The target is N-(5'-phosphoribosyl)anthranilate isomerase from a Calditrichota bacterium.

Target sequence: MISEYYLRIKICGITRREDALAAAALGADALGFIFYPGSPRYVDFDTAREISHALPAGIARVGVFVNPTRKMLGECMEILQPDLLQIHGAHDWEMLREFGGQRLLPAFQVKPDFNPEVLADCRAHCAAFLLDAYRPGKYGGTGRTFDWNLALRAKAHGPVVLSGGLSPENVYEAVSRVQPYAIDVNSGVESAPGIKDKQRLKNLFEMIKEFRHAPIQSPPQRFLAARCAR

Starting binder sequence: PLPPDPTPADLSAYLYGHPEDFEDFLNTYFEQNAGDPEARARAEEYRELLRSDPDDLEIAQFLEELPEEDQALLAEFLRRR

Backbone model:
């Protein structure tokens, strides 16, 4: 029996037009812009807008934040008009829902004690769940980026965007085991923080190409069916 | 260099480029707070983060969630370097 699984790909940490265009040409479904000034991948809203204007309409623009204020989110909406808001840290749902639940992509750090049932409580507030895998360090690590069983349980509550340490070297196994709605890749395809490596990008898309067969006459839906609803 | 009243974002940017300074801070913090079980528990939690080889967003979230008291201690420690 053939599964109708179709994997979507988000490339995060975009800082340069040429990297955005390279990811787009390879078939990225979404591109992320990091708006946390302490990140080496930080860009301001105006730079993100200029890069966004060079991209095809079918690619989702994702604004990425850590504990944003209402003012920051409002400015991002005014300047960039992203399709999605990816929120790390505390999830102030009362404030966040002002921007539309179908625009929200909350991120969760998956520590060993992570309970996927908390996702049932937040499902009404968001479009999907980004799971940022807890990565063991060199002393305790197995080289694994994620507890695959936790990701499988999370899928029962809605679409899962699998993130955290994904790279061309590990993505095939991760997708084979989890079959997430999408993967989110950042440093795993970089030559330096904020600088994408074109060969690593190509390798990433090649490694998972078998999961990206859309019907011949039906183009893929937009990432999370996001619309710029204002 | 750190500004005089650094935000969590300022600390995050600094520590991303200088992870060894954070390890030094934790060693100093643990020595100075050896008699406080809550401080020791926090120091061990911070060490676990460092061992996980955290990315920039994980460091950012950690610093944003750090109690203001500990942020001030970290800032003071880093100013001396």
């Amino acid at each position: 029996m053939i599964s109708e699984y179709y994997l979507r790909i988000k490339i995060c940490g975009i800082t340069r037009r040429e990297d955005a265009l390279a990811a787009a040409a390879l078939g990225a479904d979404a591109l992320g812009f990091i708006f946390y000034p302490g990140s080496p991948r930080y860009v301001d809203f105006d730079t993100a807008r200029e890069i966004s204007h060079a991209l095809p309409a079918g690619i989702a623009r994702v604004g990425v934040f850590v504990n944003p204020t209402r003012k920051m989110l409002g400015e991002c909406m005014e300047i960039l008009q992203p399709d999605l808001l990816q929120i790390h840290g505390a999830h102030d749902w009362e404030m966040l829902r002002e921007f539309g639940g179908q625009r929200l992509l909350p991120a969760f750090q998956v520590k060993p004690d992570f309970n996927p049932e908390v996702l049932a409580d937040c499902r009404a507030h968001c479009a999907a769940f980004l799971l940022d895998a807890y990565r063991p360090g060199k002393y305790g690590g197995t080289g694994r980026t994620f507890d695959w069983n936790l990701a499988l349980r999370a899928k029962a509550h809605g679409p899962v965007v699998l993130s955290g340490g994904l790279s061309p070297e590990n993505v095939y196994e991760a997708v084979s085991r989890v079959q997430p709605y999408a993967i989110d890749v950042n440093s795993g395809v970089e030559s330096a923080p904020g600088i994408k490596d074109k060969q690593r990008l190509k390798n990433l898309f090649e490694m998972i190409k078998e999961f990206r067969h859309a019907p011949i006459q039906s183009p893929p839906q937009r990432f999370l069916a996001a619309r710029c609803a204002r | 260099p750190l500004p005089p009243d650094p935000t969590p974002a300022d600390l995050s940017a600094y520590l991303y480029g200088h992870p060894e300074d954070f390890e030094d801070f934790l060693n100093t913090y643990f020595e100075q707070n050896a008699g406080d079980p809550e401080a020791r528990a926090r120091a061990e939690e911070y060490r676990e983060l460092l061992r996980s080889d955290p990315d920039d967003l994980e460091i950012a979230q950690f610093l944003e969630e750090l109690p203001e008291e500990d942020q001030a201690l970290l800032a003071e420690f880093l100013r001396r370097r």

Nothing here is measured in a lab: the structures are computed, and each effect is judged by how a prediction model rates the interface.

Trial 1 makes the binder replacements S12H, D53W, L57Q and E65N. S12 rests against target Y36 and L57 against target I34 and H88, while D53 and E65 only graze the target. Might this variant be expected to bind more poorly?

Prediction: Yes, far poorer binding is expected, and the starting design remains the parent sequence. The model finds no convincing placement for the variant. Putting a polar amide where leucine meets a hydrophobic patch is a plausible cause, though the other replacements may contribute.

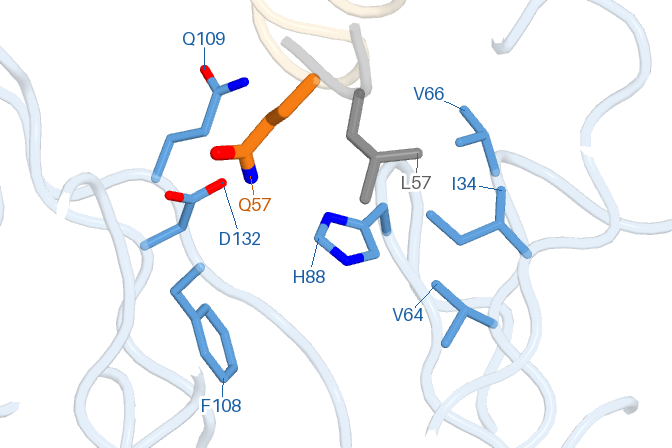
L57Q overlaid on the earlier pose near target I34, V66 and H88, with the old side chain gray, the new one orange and target residues blue. The close-ups each come from a single predicted structure, whose polar contacts are dashed; the text follows the consensus of the predictions, so the two can differ.

Trial 2 combines P54R, D56E, L57N and E64D. Binder P54 brushes target R135, and L57 meets target I34 and H88. D56 lies against target S39 and P40, hydrogen bonding to S39 and forming a salt bridge with R41. E64 lies against target Y36 and V66 and hydrogen bonds to Y36. How does the variant's affinity compare with that of the parent sequence?

Prediction: It falls far short, with no reliable bound arrangement. Position 57 again turns polar. Both acids keep their charge but change length, which may misplace their carboxylates.

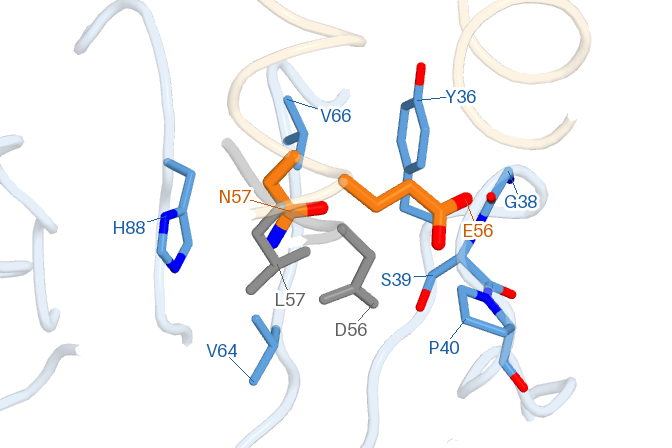
D56E and L57N overlaid on the earlier pose near target S39, P40, V66 and H88.

Trial 3 introduces P8M, P54G, L57P and E64Q. Binder P8 and P54 lightly touch target Y36 and R135, respectively. L57 still meets target I34 and H88, and E64 target Y36 and V66. Do these replacements leave binding intact?

Prediction: No, they should impair it. The binder shifts, and P57 meets target Y36 and H88 instead of I34. Q64 keeps only target V66, while M8 and G54 make no lasting contact. Binder A9 loses target Y36 and Y16 loses target P193, although E58 and Q61 gain packing. The weakened hold on target Y36 may explain the decline.

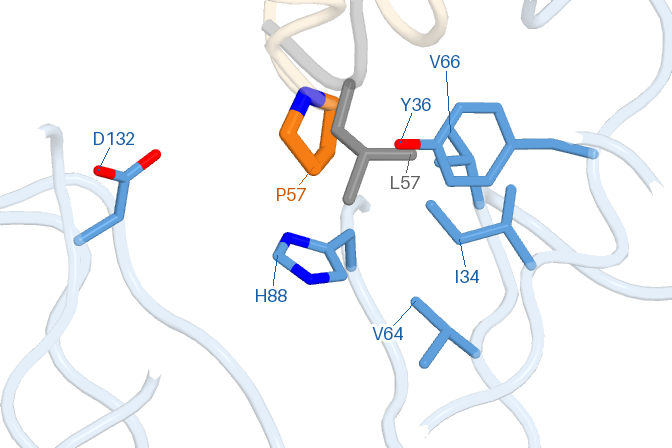
L57P near target I34, Y36, V66 and H88.

Trial 4 pairs E38A with Q61V. Binder E38 has no lasting target contact, whereas Q61 lies against target G89 and Q109 and hydrogen bonds to Q109. Would dropping this variant from the panel mean missing a better binder?

Prediction: Yes, keep it; it should bind better, and it becomes the parent sequence. V61 gives up the hydrogen bond and settles against target H88 and G89. Binder E45 gains a salt bridge with target K111, and E58 gains packing against target Q109. A compact nonpolar side chain may fit position 61 better, though A38, still without contacts, could help indirectly.

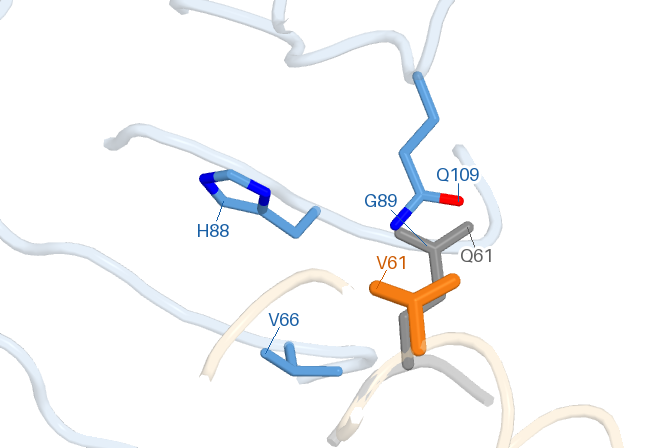
Q61V near target H88, G89 and Q109.

Trial 5 tests E48Y and E58D. Binder E48 grazes target P112. E58 lies against target Q109 and D132, forming a salt bridge with R135 despite sharing D132's negative charge. If we introduce this pair, should we expect the binder to improve?

Prediction: No, expect no meaningful change, so neither is carried forward. Y48 rests against target P112, and binder S12 regains target Y36. D58 hydrogen bonds to target Q109 and keeps both the salt bridge and the proximity to D132. The shorter acid probably leaves the balance of attraction and repulsion much as it was.

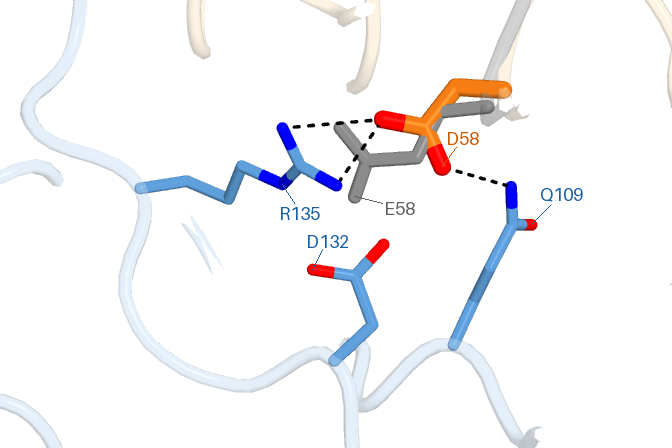
E58D near target Q109, D132 and R135.

Trial 6 brings in F30A, S52G, D53E and A60G. Binder F30 has no lasting target contact, S52 and D53 skim the target loop around R135, and A60 sits against target Y36 and V66. Might this variant be expected to bind more poorly?

Prediction: No; it should bind better, and all four replacements enter the parent sequence. The G52 backbone hydrogen bonds to target Y139, and E53 reaches target K138. A30 makes no contact and G60 only faint ones, but binder V61 now meets target V66 and S12 meets target Y36. Glycine may let the binder loop adjust and the helix sit closer, though no replacement is tested alone.

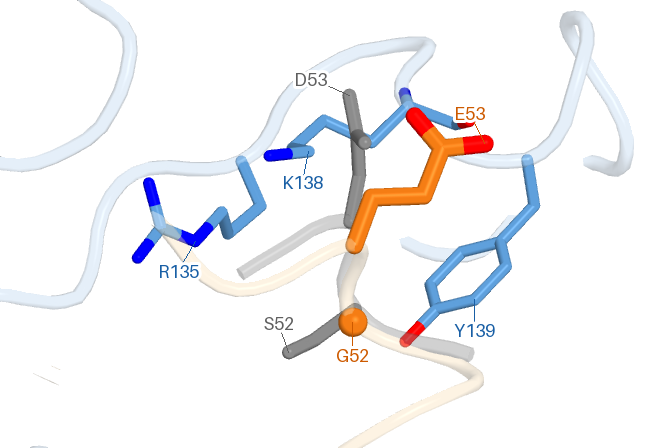
S52G and D53E near target R135, K138 and Y139.

Trial 7 applies E45R, R51S, D56A and E58Y. Binder E45, D56 and E58 form salt bridges with target K111, R41 and R135, respectively, while R51 brushes target Y139 and R144. How does the variant's affinity compare with that of the parent sequence?

Prediction: It falls far short. All three salt bridges disappear: R45 loses contact, A56 merely rests against target S39, and Y58 lies against target Q109 and D132, hydrogen bonding to D132. S51 hydrogen bonds to target Y134. Binder L57 also slips off target I34, and E64 off target Y36. Removing so many charge pairs and placing arginine near a lysine probably outweighs the new bonds.

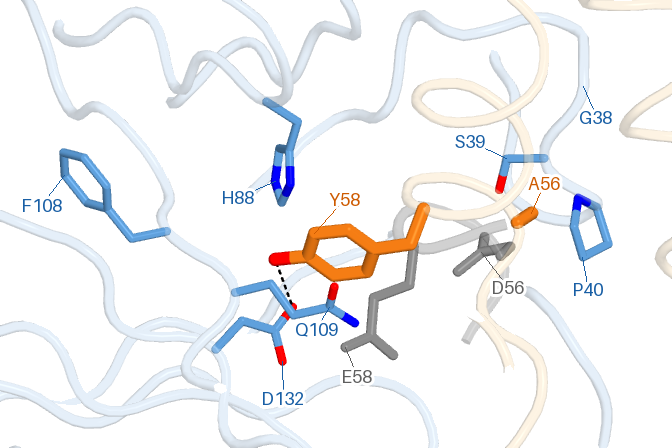
D56A and E58Y near target S39, P40, Q109 and D132.

Trial 8 makes E53K and E65R. Binder E53 lies against target K138, and E65 hydrogen bonds to the backbone of target A90. Do these replacements leave binding intact?

Prediction: No, they should weaken it. K53 only grazes target R135, and R65 has no lasting contact. Lysine may be repelled by this basic target loop, and arginine's side chain cannot accept a hydrogen bond as glutamate's can.

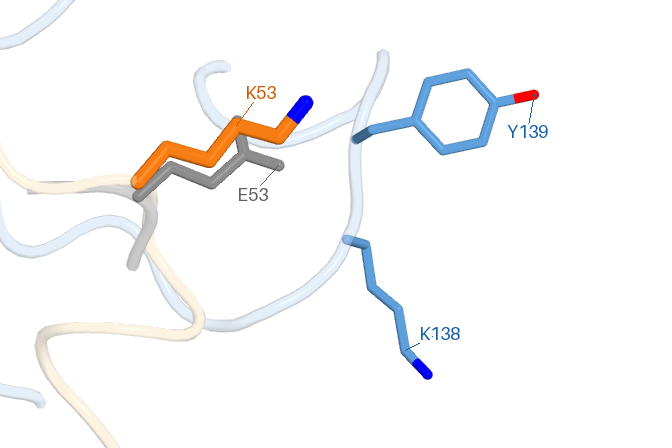
E53K near target K138 and Y139.

Trial 9 combines A9P, T28V, E58Y and L63V. Binder A9 rests against target Y36 and P37, and E58 sits among target Q109, D132 and R135. T28 and L63 have no lasting target contacts. Would dropping this variant mean missing a better binder?

Prediction: Yes, keep it; better binding is expected, and it becomes the parent sequence. P9 keeps alanine's partners, Y58 lies against target Q109, and neither new valine engages the target. Binder E45 adds packing against target K111, while E53 loses target K138 and V61 loses target V66. Tyrosine gives up a salt bridge but may relieve repulsion from target D132, and proline may stiffen the start of the first helix. E58Y also appears in trial 7, so the accompanying replacements evidently matter.

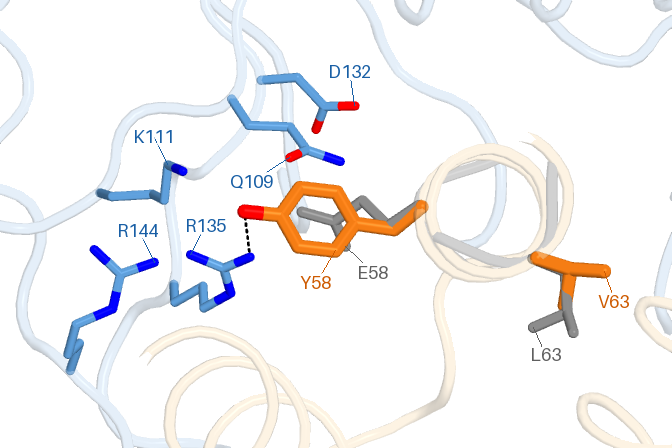
E58Y and L63V with target Q109, K111, D132 and R135.

Trial 10 tests S12Q, Y16L, Y58D and E64I. Binder S12 meets target Y36, Y16 meets target P40, and Y58 meets target Q109. E64 hydrogen bonds to target Y36. If we introduce this set, should we expect improvement?

Prediction: No, expect a large decline, with no dependable placement on the target. Isoleucine cannot make E64's side-chain hydrogen bond, and the other replacements may disturb packing. Aspartate at 58 is tolerated in trial 5, so it is a doubtful sole cause.

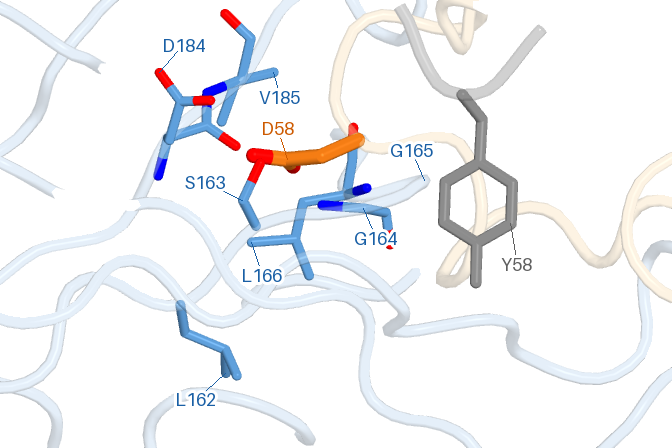
Y58D overlaid on the earlier pose, with target S163, G164 and D184.

Trial 11 pairs P4E with L15I. Neither binder residue has a lasting contact with the target. Might this variant be expected to bind more poorly?

Prediction: Yes, poorer binding is expected. The new residues also stay clear of the target, and binder V61 even regains target V66. The contacts do not explain the decline; an effect on the binder's own fold is possible.

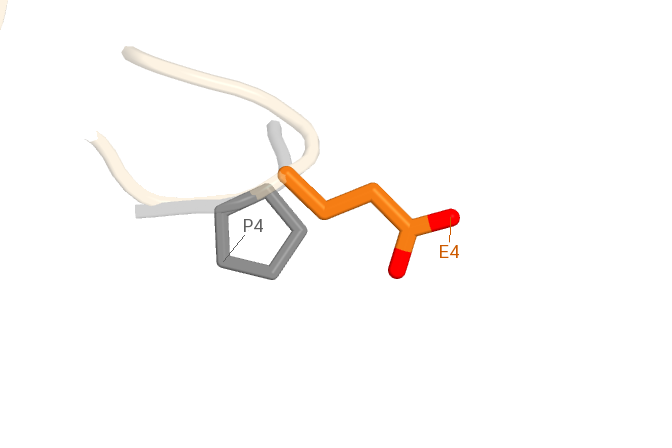
P4E, with no target residue close enough to be drawn.

Trial 12 introduces R51F and Y58F. Binder R51 skims target Y139, G140 and T142, and Y58 lies against target Q109. How does the variant's affinity compare with that of the parent sequence?

Prediction: It falls far short, and the model cannot place it with confidence. Both replacements remove polar groups, which may suit this polar region of the target. The parent's modest contacts here do not account for so large a loss.

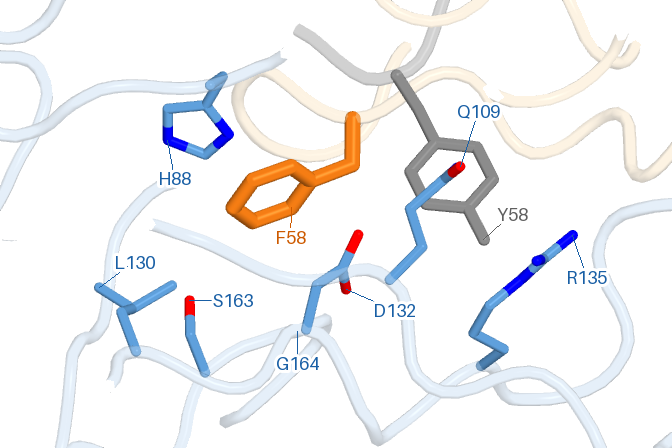
Y58F with target H88, Q109, D132 and R135.

Trial 13 applies P8F, D56E, Y58L and G60N. Binder P8 grazes target Y36, and G60 grazes target Y36 and V66. D56 engages target S39, P40 and R41, and Y58 meets target Q109. Do these replacements leave binding intact?

Prediction: No, they should impair it severely, and no trustworthy bound arrangement emerges. As in trial 2, glutamate may be too long for position 56. Asparagine may also crowd a spot previously filled by only alanine or glycine.

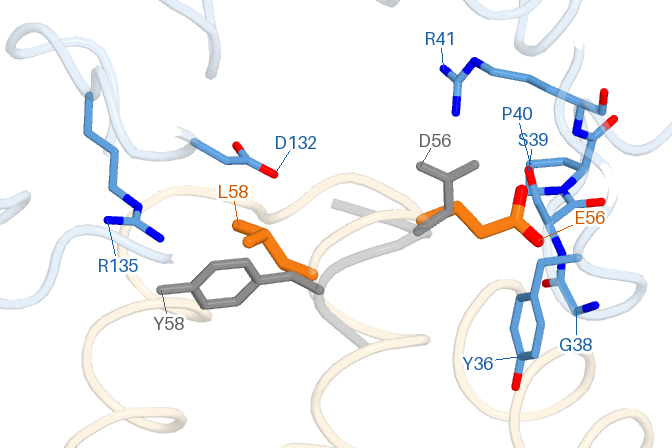
D56E and Y58L overlaid on the earlier pose, with target S39, R41, D132 and R135.

Trial 14 makes G52S, Y58S, V61I and E64H. Binder G52 now only brushes target Y139. Y58 meets target Q109, V61 meets target H88 and G89, and E64 meets target Y36 and V66. Would dropping this variant mean missing a better binder?

Prediction: No, drop it; binding should decline. S52 grazes target R135 and K138, S58 hydrogen bonds to target Q109, and I61 adds packing against Q109. H64 keeps the hydrogen bond to target Y36 but trades V66 for N67. Binder L57 gains contacts, while E65 loses its bond to target A90. Larger residues at 61 and 64 may nudge the helix out of place.

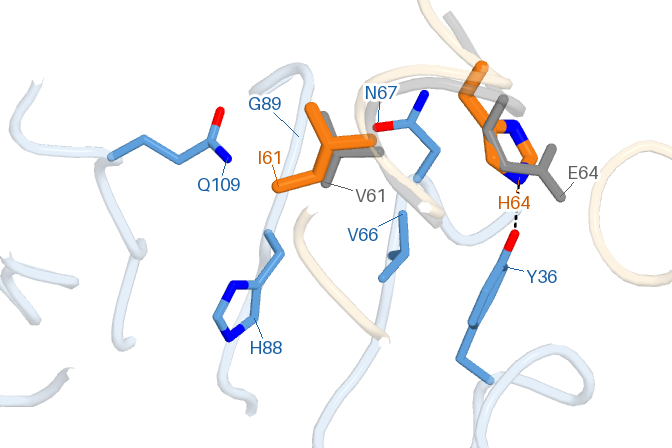
V61I and E64H near target Y36, V66, N67, H88 and Q109.

Trial 15 pairs P9D with E64Y. Binder P9 rests against target Y36 and P37, and E64 rests against target Y36 and V66, hydrogen bonding to Y36. If we introduce this pair, should we expect improvement?

Prediction: No, expect a large decline. D9 keeps only target P37. Y64 lies against target Y36, V66 and N67 but makes no hydrogen bond to Y36. Binder S12 gains one to Y36, while E65 loses its bond to target A90. Extra bulk apparently cannot make up for disturbing both sides of the target tyrosine.

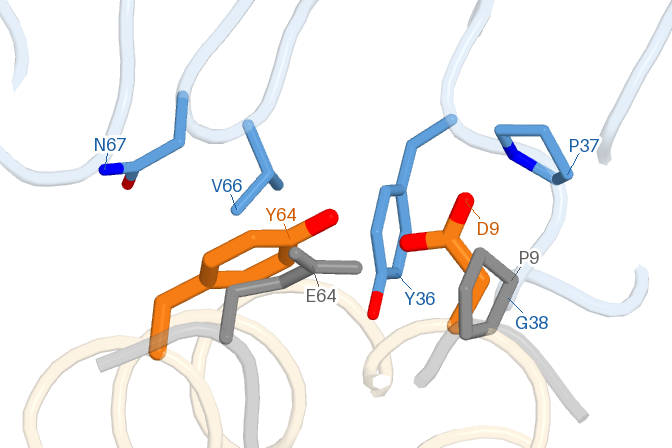
E64Y and P9D near target Y36, P37, V66 and N67.

Trial 16 combines P9L, S12L, R51L and Y58N. Binder P9 and S12 both meet target Y36, R51 skims the target loop around Y139, and Y58 meets target Q109. Might this variant be expected to bind more poorly?

Prediction: Yes, far poorer binding is expected. L9 keeps proline's partners, L12 adds target G38, L51 remains peripheral, and N58 hydrogen bonds to target Q109 and D132. Despite some gains elsewhere, binder A13 loses target G38, E64 loses target V66, and E65 loses target A90. The leucines at 9 and 12 may wedge the binder out of position.

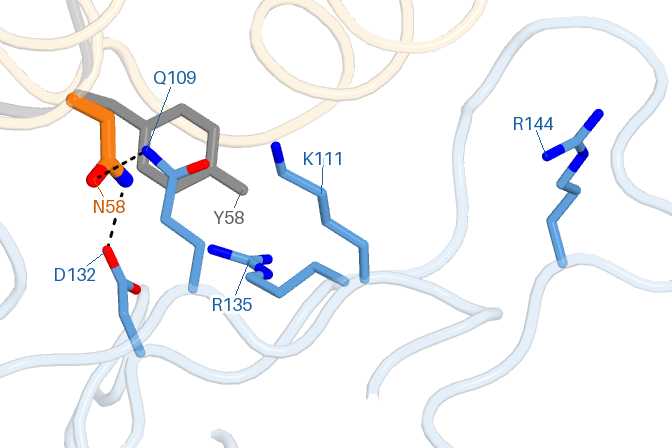
Y58N near target Q109, D132 and R135.

The best design comes from trial 9 and carries the replacements from trials 4, 6 and 9. It has a confidently modelled interface and is predicted to bind far better than the starting design.

Final binder sequence: PLPPDPTPPDLSAYLYGHPEDFEDFLNVYAEQNAGDPAARARAEEYRELLRGEPDDLYIGVFVEELPEEDQALLAEFLRRR

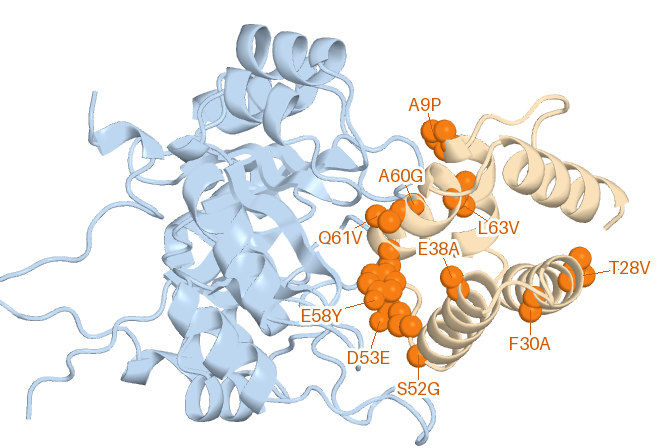
The final complex, with the target pale blue, the binder pale orange and side chains that differ from the start as orange spheres.

The predictions favor a binder whose fourth helix carries the center of the interface. It needs a short acid at 56 for target S39 and R41, leucine at 57 for target I34 and H88, little bulk at 60, and valine at 61 for target H88 and G89. Glutamates at 64 and 65 hydrogen bond to target Y36 and the A90 backbone.

Around that center, compact binder residues at 9, 12 and 13 fit target Y36 to G38, and Y16 covers target P40. Binder E45 pairs with target K111, while Y46 and Y58 engage target Q109, although acids are also tolerated at 58.

The predictions disfavor polar residues or proline at 57, replacing D56, E64 or R51, bulk at 12, and positive charge at 45, 53 or 65. Because every trial changes several positions, these preferences are inferences from combinations.